The target is a TetR-type, helix-turn-helix domain protein from Lactobacillaceae; proteins of this family typically bind DNA and regulate transcription. Everything below, the structures as well as the outcomes, is computed by a predictive model, and nothing has been measured in an assay.

Target sequence: MPRQRQFDEEQLLEQAMITFWSTSFEQTSIRDIASDTGVQAQSLYNTFGNKENLYLKALAHYVNMAGNEIERIISVPSDPWQQLSSLLTLNWSVVTYPKGCMVVNAIGEQHQATSDEEAVYNSLFNHLIEAFKQVLSQLTPQLNTQQSVSQLAEMLLVVHNGLQVDLANGGQERRIETTVNTTLKLLKREE

The starting design is a minibinder of 63 residues, and it serves as the first parent, the running best on which each edit is tried.

Starting design: MSEFDLYRLLARAVRRLRRRARARGESSDDFAEDFTEFSLSLLRAFLNGGNDLDDIRDRFLDR

Here is the predicted structure of the unmutated complex.
Amino acid sequence: MPRQRQFDEEQLLEQAMITFWSTSFEQTSIRDIASDTGVQAQSLYNTFGNKENLYLKALAHYVNMAGNEIERIISVPSDPWQQLSSLLTLNWSVVTYPKGCMVVNAIGEQHQATSDEEAVYNSLFNHLIEAFKQVLSQLTPQLNTQQSVSQLAEMLLVVHNGLQVDLANGGQERRIETTVNTTLKLLKREE
Amino acid sequence: MSEFDLYRLLARAVRRLRRRARARGESSDDFAEDFTEFSLSLLRAFLNGGNDLDDIRDRFLDR
């Protein structure tokens, strides 16, 4: 088999993900990705067609990775209040990963999302909403509201996005902790 | 709220608050604090009756 036409697509997409996440769609070229991965630029063009399709697949790679972490958080036996905190501050310990969320960063960029890209963003948001709903359902007798768990989960997604913006823009530990603690206090029924 | 409505709300909020921070000469940290305050204000409004979304949109997106 021709070895120079073969590359591990998953490893390539992880590196492309990191590059686009670190800089932006607009500031990243196919040449930057080729340099970072050791794959020839022509091979990337032959496989993905253009930067936009490569970016779409890199976004999908991020969303799959984020989905796996969401599932890990809600499947590990732990305090549901701690699970909420972990979902709100979904973050990565991988040294090469930027702070914040690739999806949240993308919606603030100048690049106007295509309908395919919006579907990928909404896939992550829906996954987070479902995870929030699952955890909130375990907490119902302790919640300071009669509002639907579904609507509350949507509001927690908004707070999650605020925290991801904060993480991407300096992420002062005390402010992150205060926002999480304030959120949990607002949810808890008063004694 | 549908997932498309929430995406549009979030995208609009991020872009407008970033533009205001730049127009005011504010730091990235100030922008992050403003967006965090926006997010918490939405949660508080929802918990207090669920009907203040337009007022919050006006307050944070018109400044």
């Amino acid at each position: 088999m021709p070895r120079q036409r073969q590359f591990d697509e998953e490893q390539l997409l992880e590196q492309a993900m990191i590059t686009f996440w670190s800089t932006s769609f607009e500031q990243t070229s196919i040449r930057d990705i080729a340099s970072d991965t050791g794959v020839q630029a022509q091979s990337l063009y032959n496989t993905f067609g253009n930067k936009e399709n490569l970016y779409l697949k890199a976004l999908a790679h991020y969303v799959n990775m984020a989905g796996n972490e969401i599932e890990r958080i809600i499947s590990v036996p732990s305090d549901p209040w701690q699970q909420l905190s972990s979902l709100l501050t979904l973050n990565w310990s991988v040294v090469t990963y930027p702070k914040g969320c690739m999806v949240v960063n993308a919606i603030g960029e100048q690049h106007q999302a295509t309908s395919d890209e919006e579907a990928v963003y909404n896939s992550l948001f829906n996954h987070l909403i479902e995870a929030f709903k699952q955890v909130l359902s375990q907490l119902t007798p302790q919640l300071n509201t009669q509002q639907s768990v579904s609507q509350l989960a949507e509001m927690l997604l908004v707070v999650h996005n605020g925290l991801q913006v904060d993480l991407a823009n300096g992420g002062q530990e005390r402010r992150i902790e205060t926002t999480v603690n304030t959120t949990l206090k607002l949810l808890k029924r008063e004694e | 709220m549908s997932e498309f409505d929430l995406y549009r709300l979030l995208a609009r909020a991020v872009r407008r608050l970033r533009r205001r921070a730049r127009a005011r000469g504010e730091s990235s940290d100030d922008f992050a604090e403003d967006f965090t305050e926006f997010s918490l204000s939405l949660l508080r409004a929802f918990l207090n009756g669920g009907n203040d979304l337009d007022d919050i949109r006006d307050r944070f997106l018109d400044r």

In its predicted pose, the binder lays two helices against a mostly helical surface of the target. From the first helix, Leu6, Tyr7, Leu10 and Val14 face target residues that include Ile107, Tyr121, Phe125 and Leu157. From the second, Phe31, Phe35, Leu43 and Phe46 cover a largely nonpolar stretch running from Val165 through Val159 to Met155. Polar contacts sit around this core: binder Asp29 forms a salt bridge with target Arg175, and the side chain of binder Arg15 hydrogen-bonds to the backbone of target Ile107.

Trial 1 makes the edit Phe46 to Leu, near the end of the binder's second helix. It is inferior by the score, so the parent stays. Phe46 packs against target Gln147, Gln151, Leu152 and Met155. Leu46 touches the same four, and its backbone gains a hydrogen bond to Gln147. The contact list therefore shows no loss; a likely reason is that leucine, smaller and without an aromatic ring, fills the space less well.

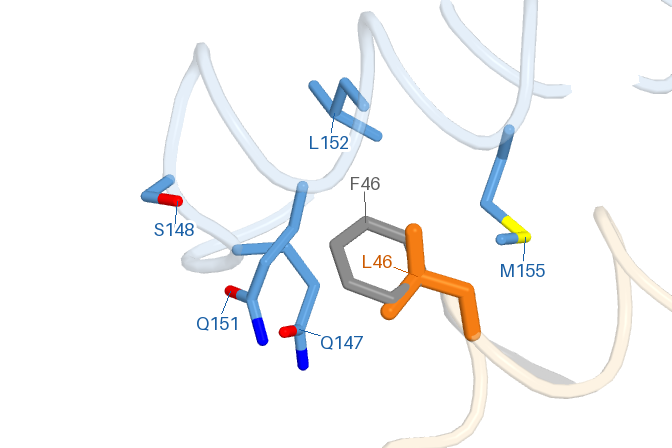
Close-up of Phe46 to Leu, with the old side chain in gray, the new one in orange, and target residues Gln147, Gln151, Leu152 and Met155 in blue. Each close-up shows one of several predicted models, with close polar atoms joined by dashes; the text counts only contacts that most of the models share.

Trial 2 makes the edit Glu3 to Gln, at the start of the first helix. It comes out level with the parent, which is kept. Glu3 rests against target Asn126; Gln3 touches Asn122 as well and hydrogen-bonds to Asn126. The extra polar contact brings no predicted gain, and the contacts do not say why.

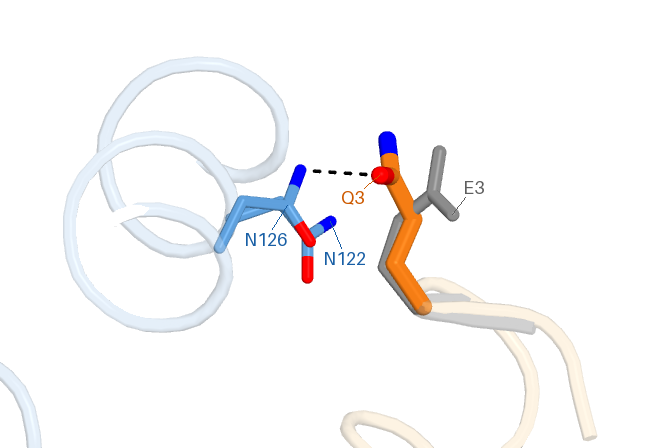
Close-up of Glu3 to Gln beside target residues Asn122 and Asn126.

Trial 3 combines four edits: Glu3 to Gln, Tyr7 to Phe, Phe35 to Gly and Phe46 to Ile. It comes out far behind in the prediction, and the parent stays. In the parent, Tyr7 packs on target Ile107, Glu118, Tyr121 and Phe125, while Phe35 covers Gly162 and Val165. The variant's placement is too uncertain for its contacts to be read. Removing two large aromatic side chains, at 35 and 46, probably costs nonpolar contact, but the trial cannot divide the blame.

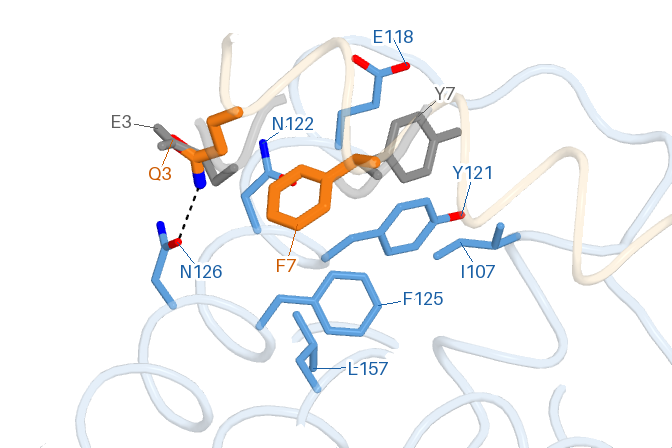
Close-up of Tyr7 to Phe and Glu3 to Gln, near target residues Ile107, Glu118, Tyr121, Asn122, Phe125, Asn126 and Leu157.

Trial 4 makes the edit Arg63 to Gln, at the very end of the chain. It is level with the parent by the score, and the parent remains. Neither side chain has a lasting contact with the target, which fits the flat result. Binder Glu3 loses its contact with target Asn126, with no visible effect on the outcome.

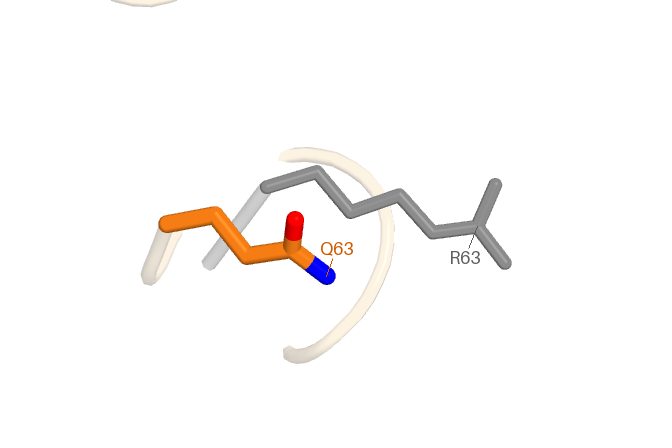
Close-up of Arg63 to Gln, where no target residue is near enough to be drawn.

Trial 5 pairs Val14 to Asn with Arg18 to Ile, both on the first helix. The pair is inferior by the score, and the parent is kept. Val14 packs on target Gly108, and Arg18 lies loosely near Gly108, Glu109 and Asn169. Neither replacement holds a lasting contact, and the hydrogen bond from binder Arg15 to the backbone of Ile107 goes too. Polar asparagine is probably a poor substitute for valine on this nonpolar patch, though the two edits are not separated.

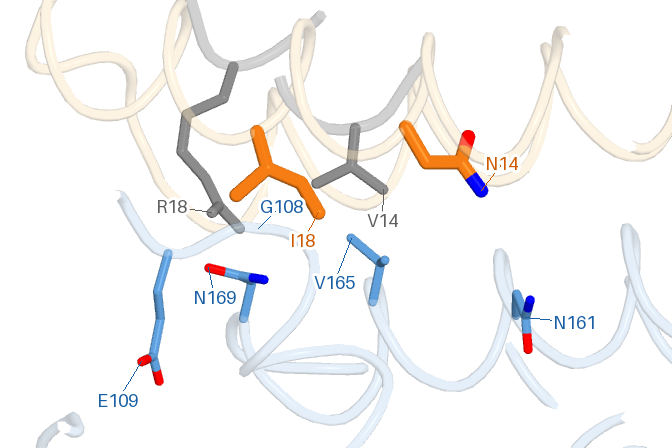
Close-up of Val14 to Asn and Arg18 to Ile, near target residues Gly108, Glu109, Asn161, Val165 and Asn169.

Trial 6 combines Leu10 to Pro, Phe35 to Lys, Arg44 to Asn and Leu47 to Ile. It falls far behind in the prediction, leaving the parent in place. Leu10 packs on target Phe125, Val158 and Asn161; Phe35 covers Gly162 and Val165; Arg44 and Leu47 both reach Leu186. No dependable pose emerges for the variant. Proline tends to disrupt helices and lysine puts a charge among nonpolar groups, so either could contribute, but no single edit can be held responsible.

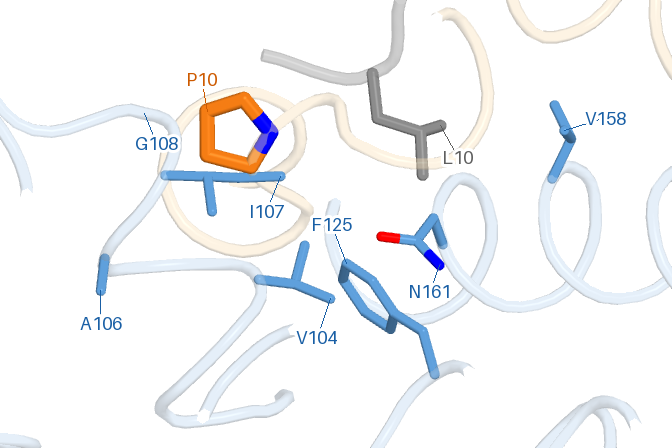
Close-up of Leu10 to Pro, with the variant laid onto the earlier design's pose, near target residues Val104, Ala106, Ile107, Gly108, Phe125, Val158 and Asn161.

Trial 7 makes the edit Ala32 to Phe, in the second helix. It is far inferior by the score, and the parent stays. Ala32 is a small side chain lying against target Asp166. With phenylalanine there, the model no longer settles on a trustworthy arrangement. Since this edit stands alone, the likely reason is size: the ring seems too bulky for a spot that holds alanine.

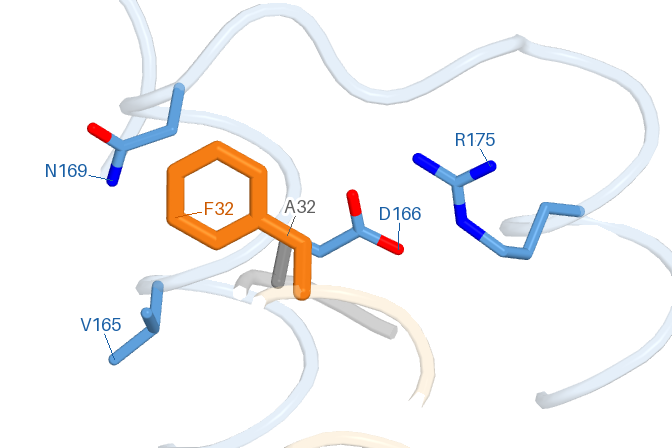
Close-up of Ala32 to Phe, near target residues Val165, Asp166, Asn169 and Arg175.

Trial 8 pairs Ala11 to Met with Thr36 to Leu. It comes out level in the prediction, so the parent is retained. Met11 keeps alanine's contact with target Ile107. Leu36 extends threonine's single contact, with Thr179, to Gly162, Leu163, Asp166 and Arg175. Elsewhere, Arg15 loses its hydrogen bond to the backbone of Ile107, Phe31 its contact with Asn169, and Leu40 its contact with Thr182. These losses may offset the gains.

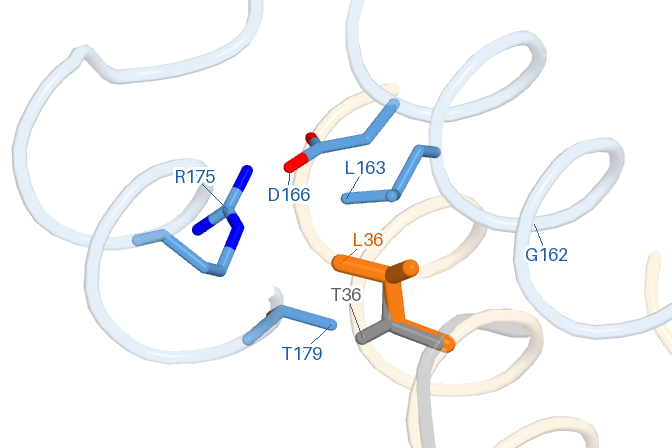
Close-up of Thr36 to Leu, near target residues Gly162, Leu163, Asp166, Arg175 and Thr179.

Trial 9 combines Leu10 to Ile, Ala11 to Lys, Leu40 to Met and Leu47 to His. It is far behind the parent, which stays. Leu40 packs on target Thr179 and Thr182, and Leu47 on Thr145 and Leu186; Leu10 and Ala11 line the other helix. The variant's pose cannot be relied on, so its new contacts are unknown. Lysine and histidine add polarity where nonpolar side chains sat, a possible cause that the trial leaves unresolved.

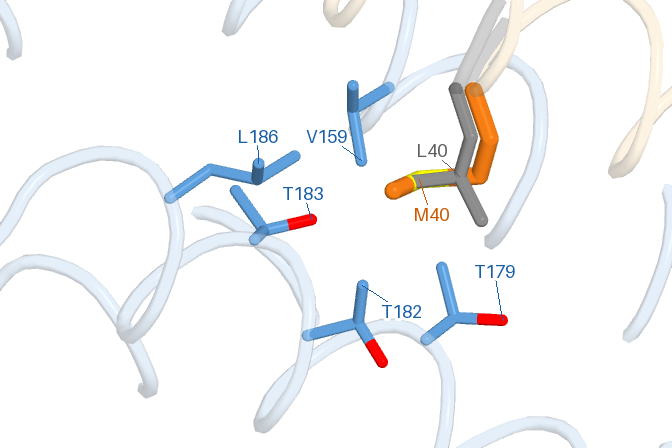
Close-up of Leu40 to Met, near target residues Val159, Thr179, Thr182, Thr183 and Leu186.

Trial 10 pairs Tyr7 to Lys with Asp29 to Val. It comes out behind in the prediction, and the parent is kept. Lys7 makes only glancing contact with target Asn122 and Phe125, where Tyr7 had packed on four residues. Val29 cannot form the salt bridge that Asp29 makes with Arg175. Each change plausibly costs something, but their shares are unknown.

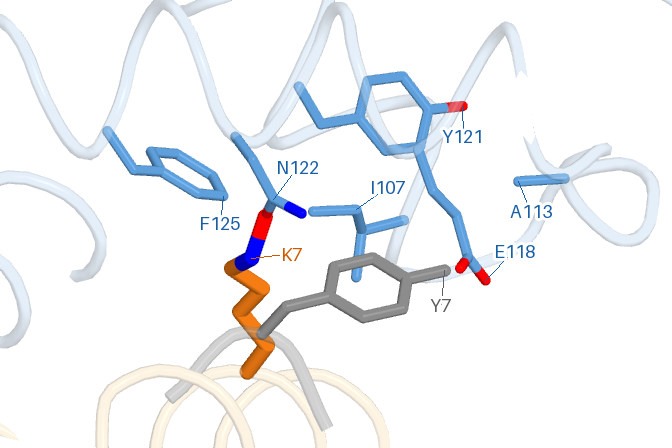
Close-up of Tyr7 to Lys, near target residues Ile107, Ala113, Glu118, Tyr121, Asn122 and Phe125.

Trial 11 combines Met1 to Val, Glu3 to Gln, Leu10 to Phe and Ala32 to Gly. It is level by the score, and the parent remains. Phe10 trades contacts with target Phe125 and Val158 for Val104, Ile107 and Val165, keeping Asn161. Gly32 only grazes Asp166 and Asn169, while the backbones of binder Asp29 and target Asn169 now hydrogen-bond. Arg15 loses its bond to the backbone of Ile107. Gains and losses appear to balance, though the contacts cannot prove it.

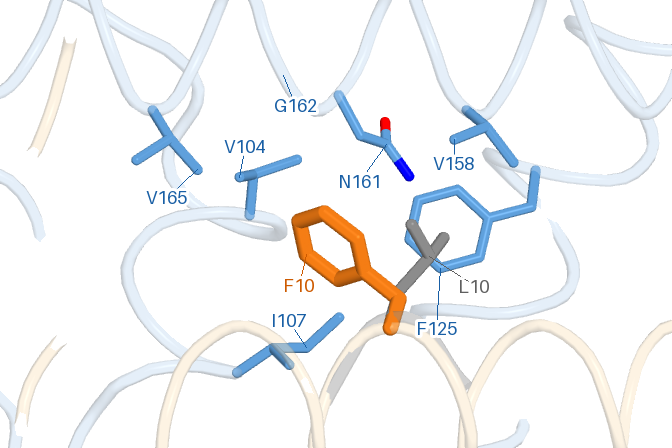
Close-up of Leu10 to Phe, near target residues Val104, Ile107, Phe125, Val158, Asn161, Gly162 and Val165.

Trial 12 pairs Met1 to Val with Leu42 to Met. It is superior by the score and becomes the new parent. Leu42 packs on target Val158; Met42 keeps that contact and adds Met155. Residue 1 touches the target only lightly before and after. The longer, flexible methionine may suit this nonpolar surface, but the edits came together, so the credit is not settled.

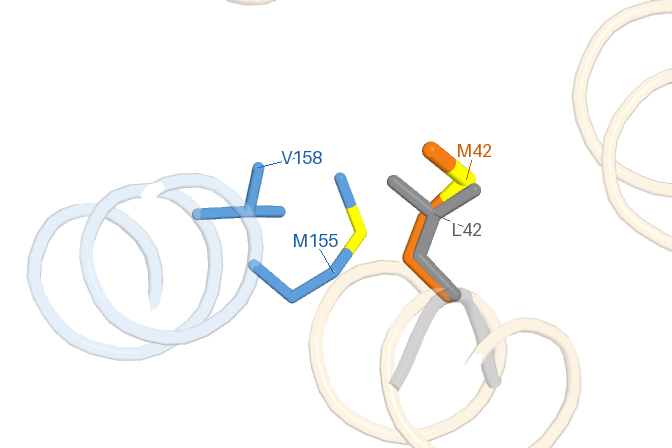
Close-up of Leu42 to Met, near target residues Met155 and Val158.

Trial 13, on the parent carrying Val1 and Met42, pairs Arg44 to Val with Leu47 to Trp. It comes out behind in the prediction, and the parent stays. Trp47 touches more of the target than Leu47, adding Asn144, Leu152, Met155 and Leu187, and its backbone hydrogen-bonds to Gln147. Val44, however, merely skims Leu186, and contacts shift nearby: Leu40 loses Thr182 and Phe46 loses Gln147. The bulky tryptophan may disturb its neighbors, a reminder that more contact need not mean better predicted binding.

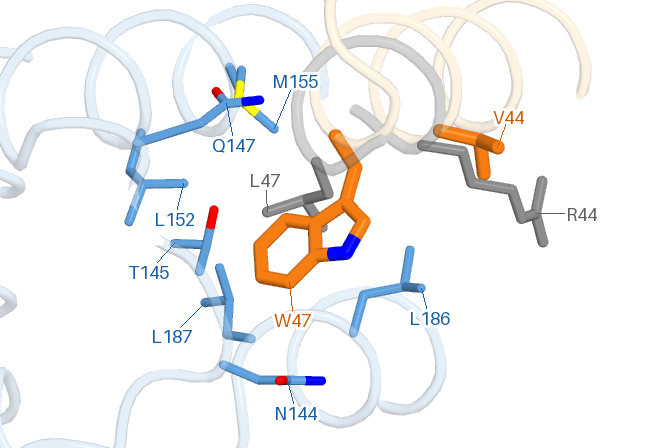
Close-up of Leu47 to Trp and Arg44 to Val, near target residues Asn144, Thr145, Gln147, Leu152, Met155, Leu186 and Leu187.

Trial 14 makes the edit Val14 to Leu. It comes out ahead in the prediction and is the new parent. Val14 packs on target Gly108; Leu14 holds that contact and adds Ile107, and the side chain of Arg18 now hydrogen-bonds to the backbone of Gly108. As a single edit, it earns the credit: the larger nonpolar side chain probably covers this patch better.

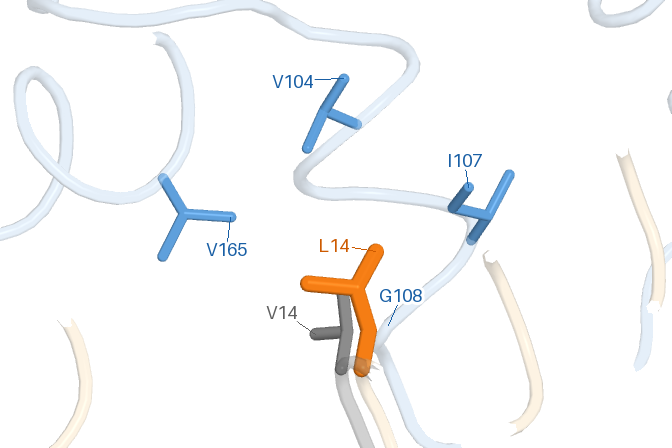
Close-up of Val14 to Leu, near target residues Val104, Ile107, Gly108 and Val165.

Trial 15 makes the edit Ala32 to Gly, now alone. It is level with the parent, which is kept. Gly32 just brushes target Asp166 and Asn169. Ser28 gains hydrogen bonds to Asn169, and the backbone of Asp29 pairs with that of Asn169, but Met42 loses Val158. The added polar contacts bring no predicted benefit, perhaps because of that loss.

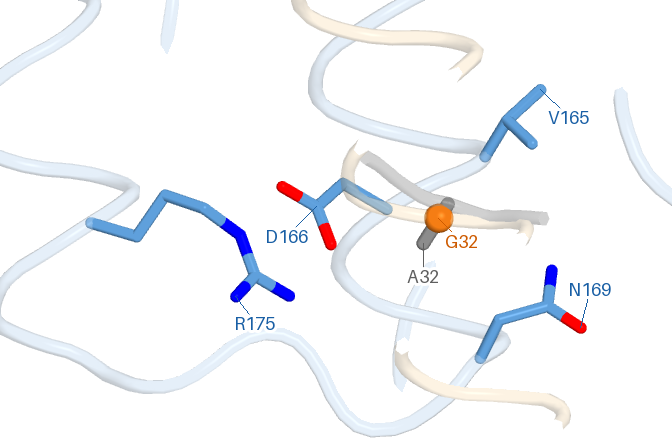
Close-up of Ala32 to Gly, near target residues Val165, Asp166, Asn169 and Arg175.

Trial 16 pairs Leu10 to Phe with Ala11 to Arg. It is inferior by the score, so the parent stays. Phe10 packs on target Val104, Ile107, Asn161 and Val165, giving up Val158, and Arg11 forms a salt bridge with Glu118. On paper the contacts improve, so they do not explain the result.

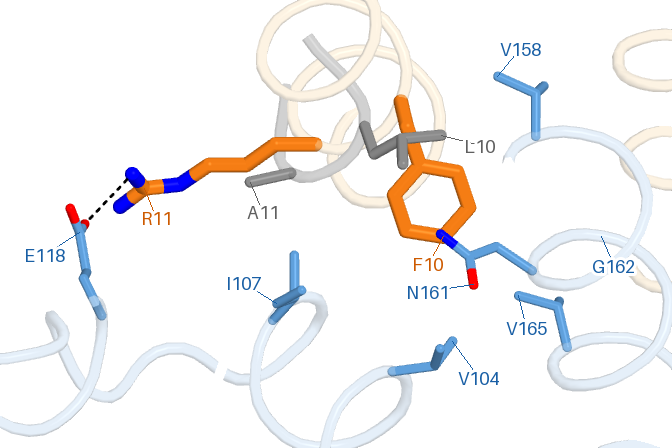
Close-up of Leu10 to Phe and Ala11 to Arg, near target residues Val104, Ile107, Glu118, Val158, Asn161, Gly162 and Val165.

Trial 17 combines Tyr7 to Gln, Ser28 to Asp, Asp29 to Ser and Ala32 to Gly. It is superior by the score and replaces the parent. Gln7 gives up Ile107 but still packs on target Tyr121 and Phe125, and its side chain hydrogen-bonds to Asn122 and the backbone of Glu118. Asp29 had a salt bridge with Arg175 but sat near the like-charged Asp166; Ser29 hydrogen-bonds to Arg175 and, backbone to backbone, to Asn169. Binder Glu33 now forms a salt bridge with Arg175. Relief of the repulsion near Asp166 may help, but the four edits are not separated.

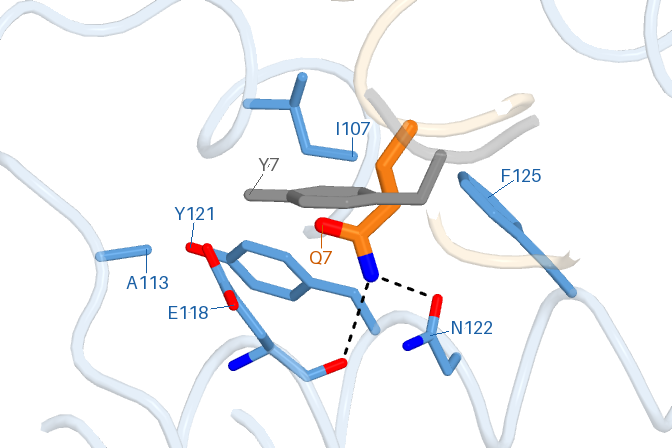
Close-up of Tyr7 to Gln, near target residues Ile107, Ala113, Glu118, Tyr121, Asn122 and Phe125.

That last parent is the overall best, far superior to the starting design in the prediction. It carries Val1, Gln7, Leu14, Asp28, Ser29, Gly32 and Met42.

Final design: VSEFDLQRLLARALRRLRRRARARGESDSDFGEDFTEFSLSMLRAFLNGGNDLDDIRDRFLDR

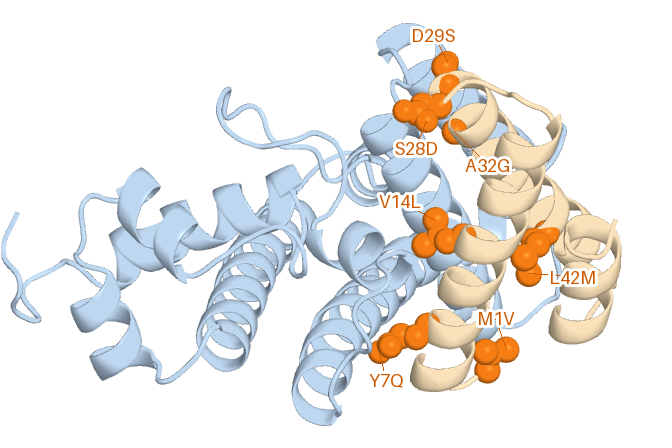
The whole final complex, with the target in pale blue, the binder in pale orange, and the side chains that differ from the start shown as orange spheres.

What the predictions favor for this target is a nonpolar core with selective polar contacts at its edges. Position 46 favors phenylalanine over leucine against Gln147, Gln151, Leu152 and Met155, and position 14 favors leucine over valine near Ile107 and Gly108; both were tested alone. Methionine at 42 looks promising against Val158, though it arrived with another edit. Leucines at 10, 40 and 47 and phenylalanine at 35 stay in the best design. Their replacements were tried only in groups, none of which came out ahead, so keeping them is the cautious choice.

Near Asn169 and Arg175, small or polar side chains fit. Position 32 tolerates alanine or glycine but not, in the prediction, phenylalanine. Serine at 29 and glutamic acid at 33 both engage Arg175 in the final model. At position 7, glutamine belongs to a set that came out ahead and lysine to a pair that fell behind, which hints at a neutral side chain able to hydrogen-bond. Positions 3 and 63 seem to matter little. The things to avoid are bulk at 32 and, more tentatively, polar or charged groups in the nonpolar core. Added contacts alone are a weak guide, since several edits that gained them won nothing in the prediction.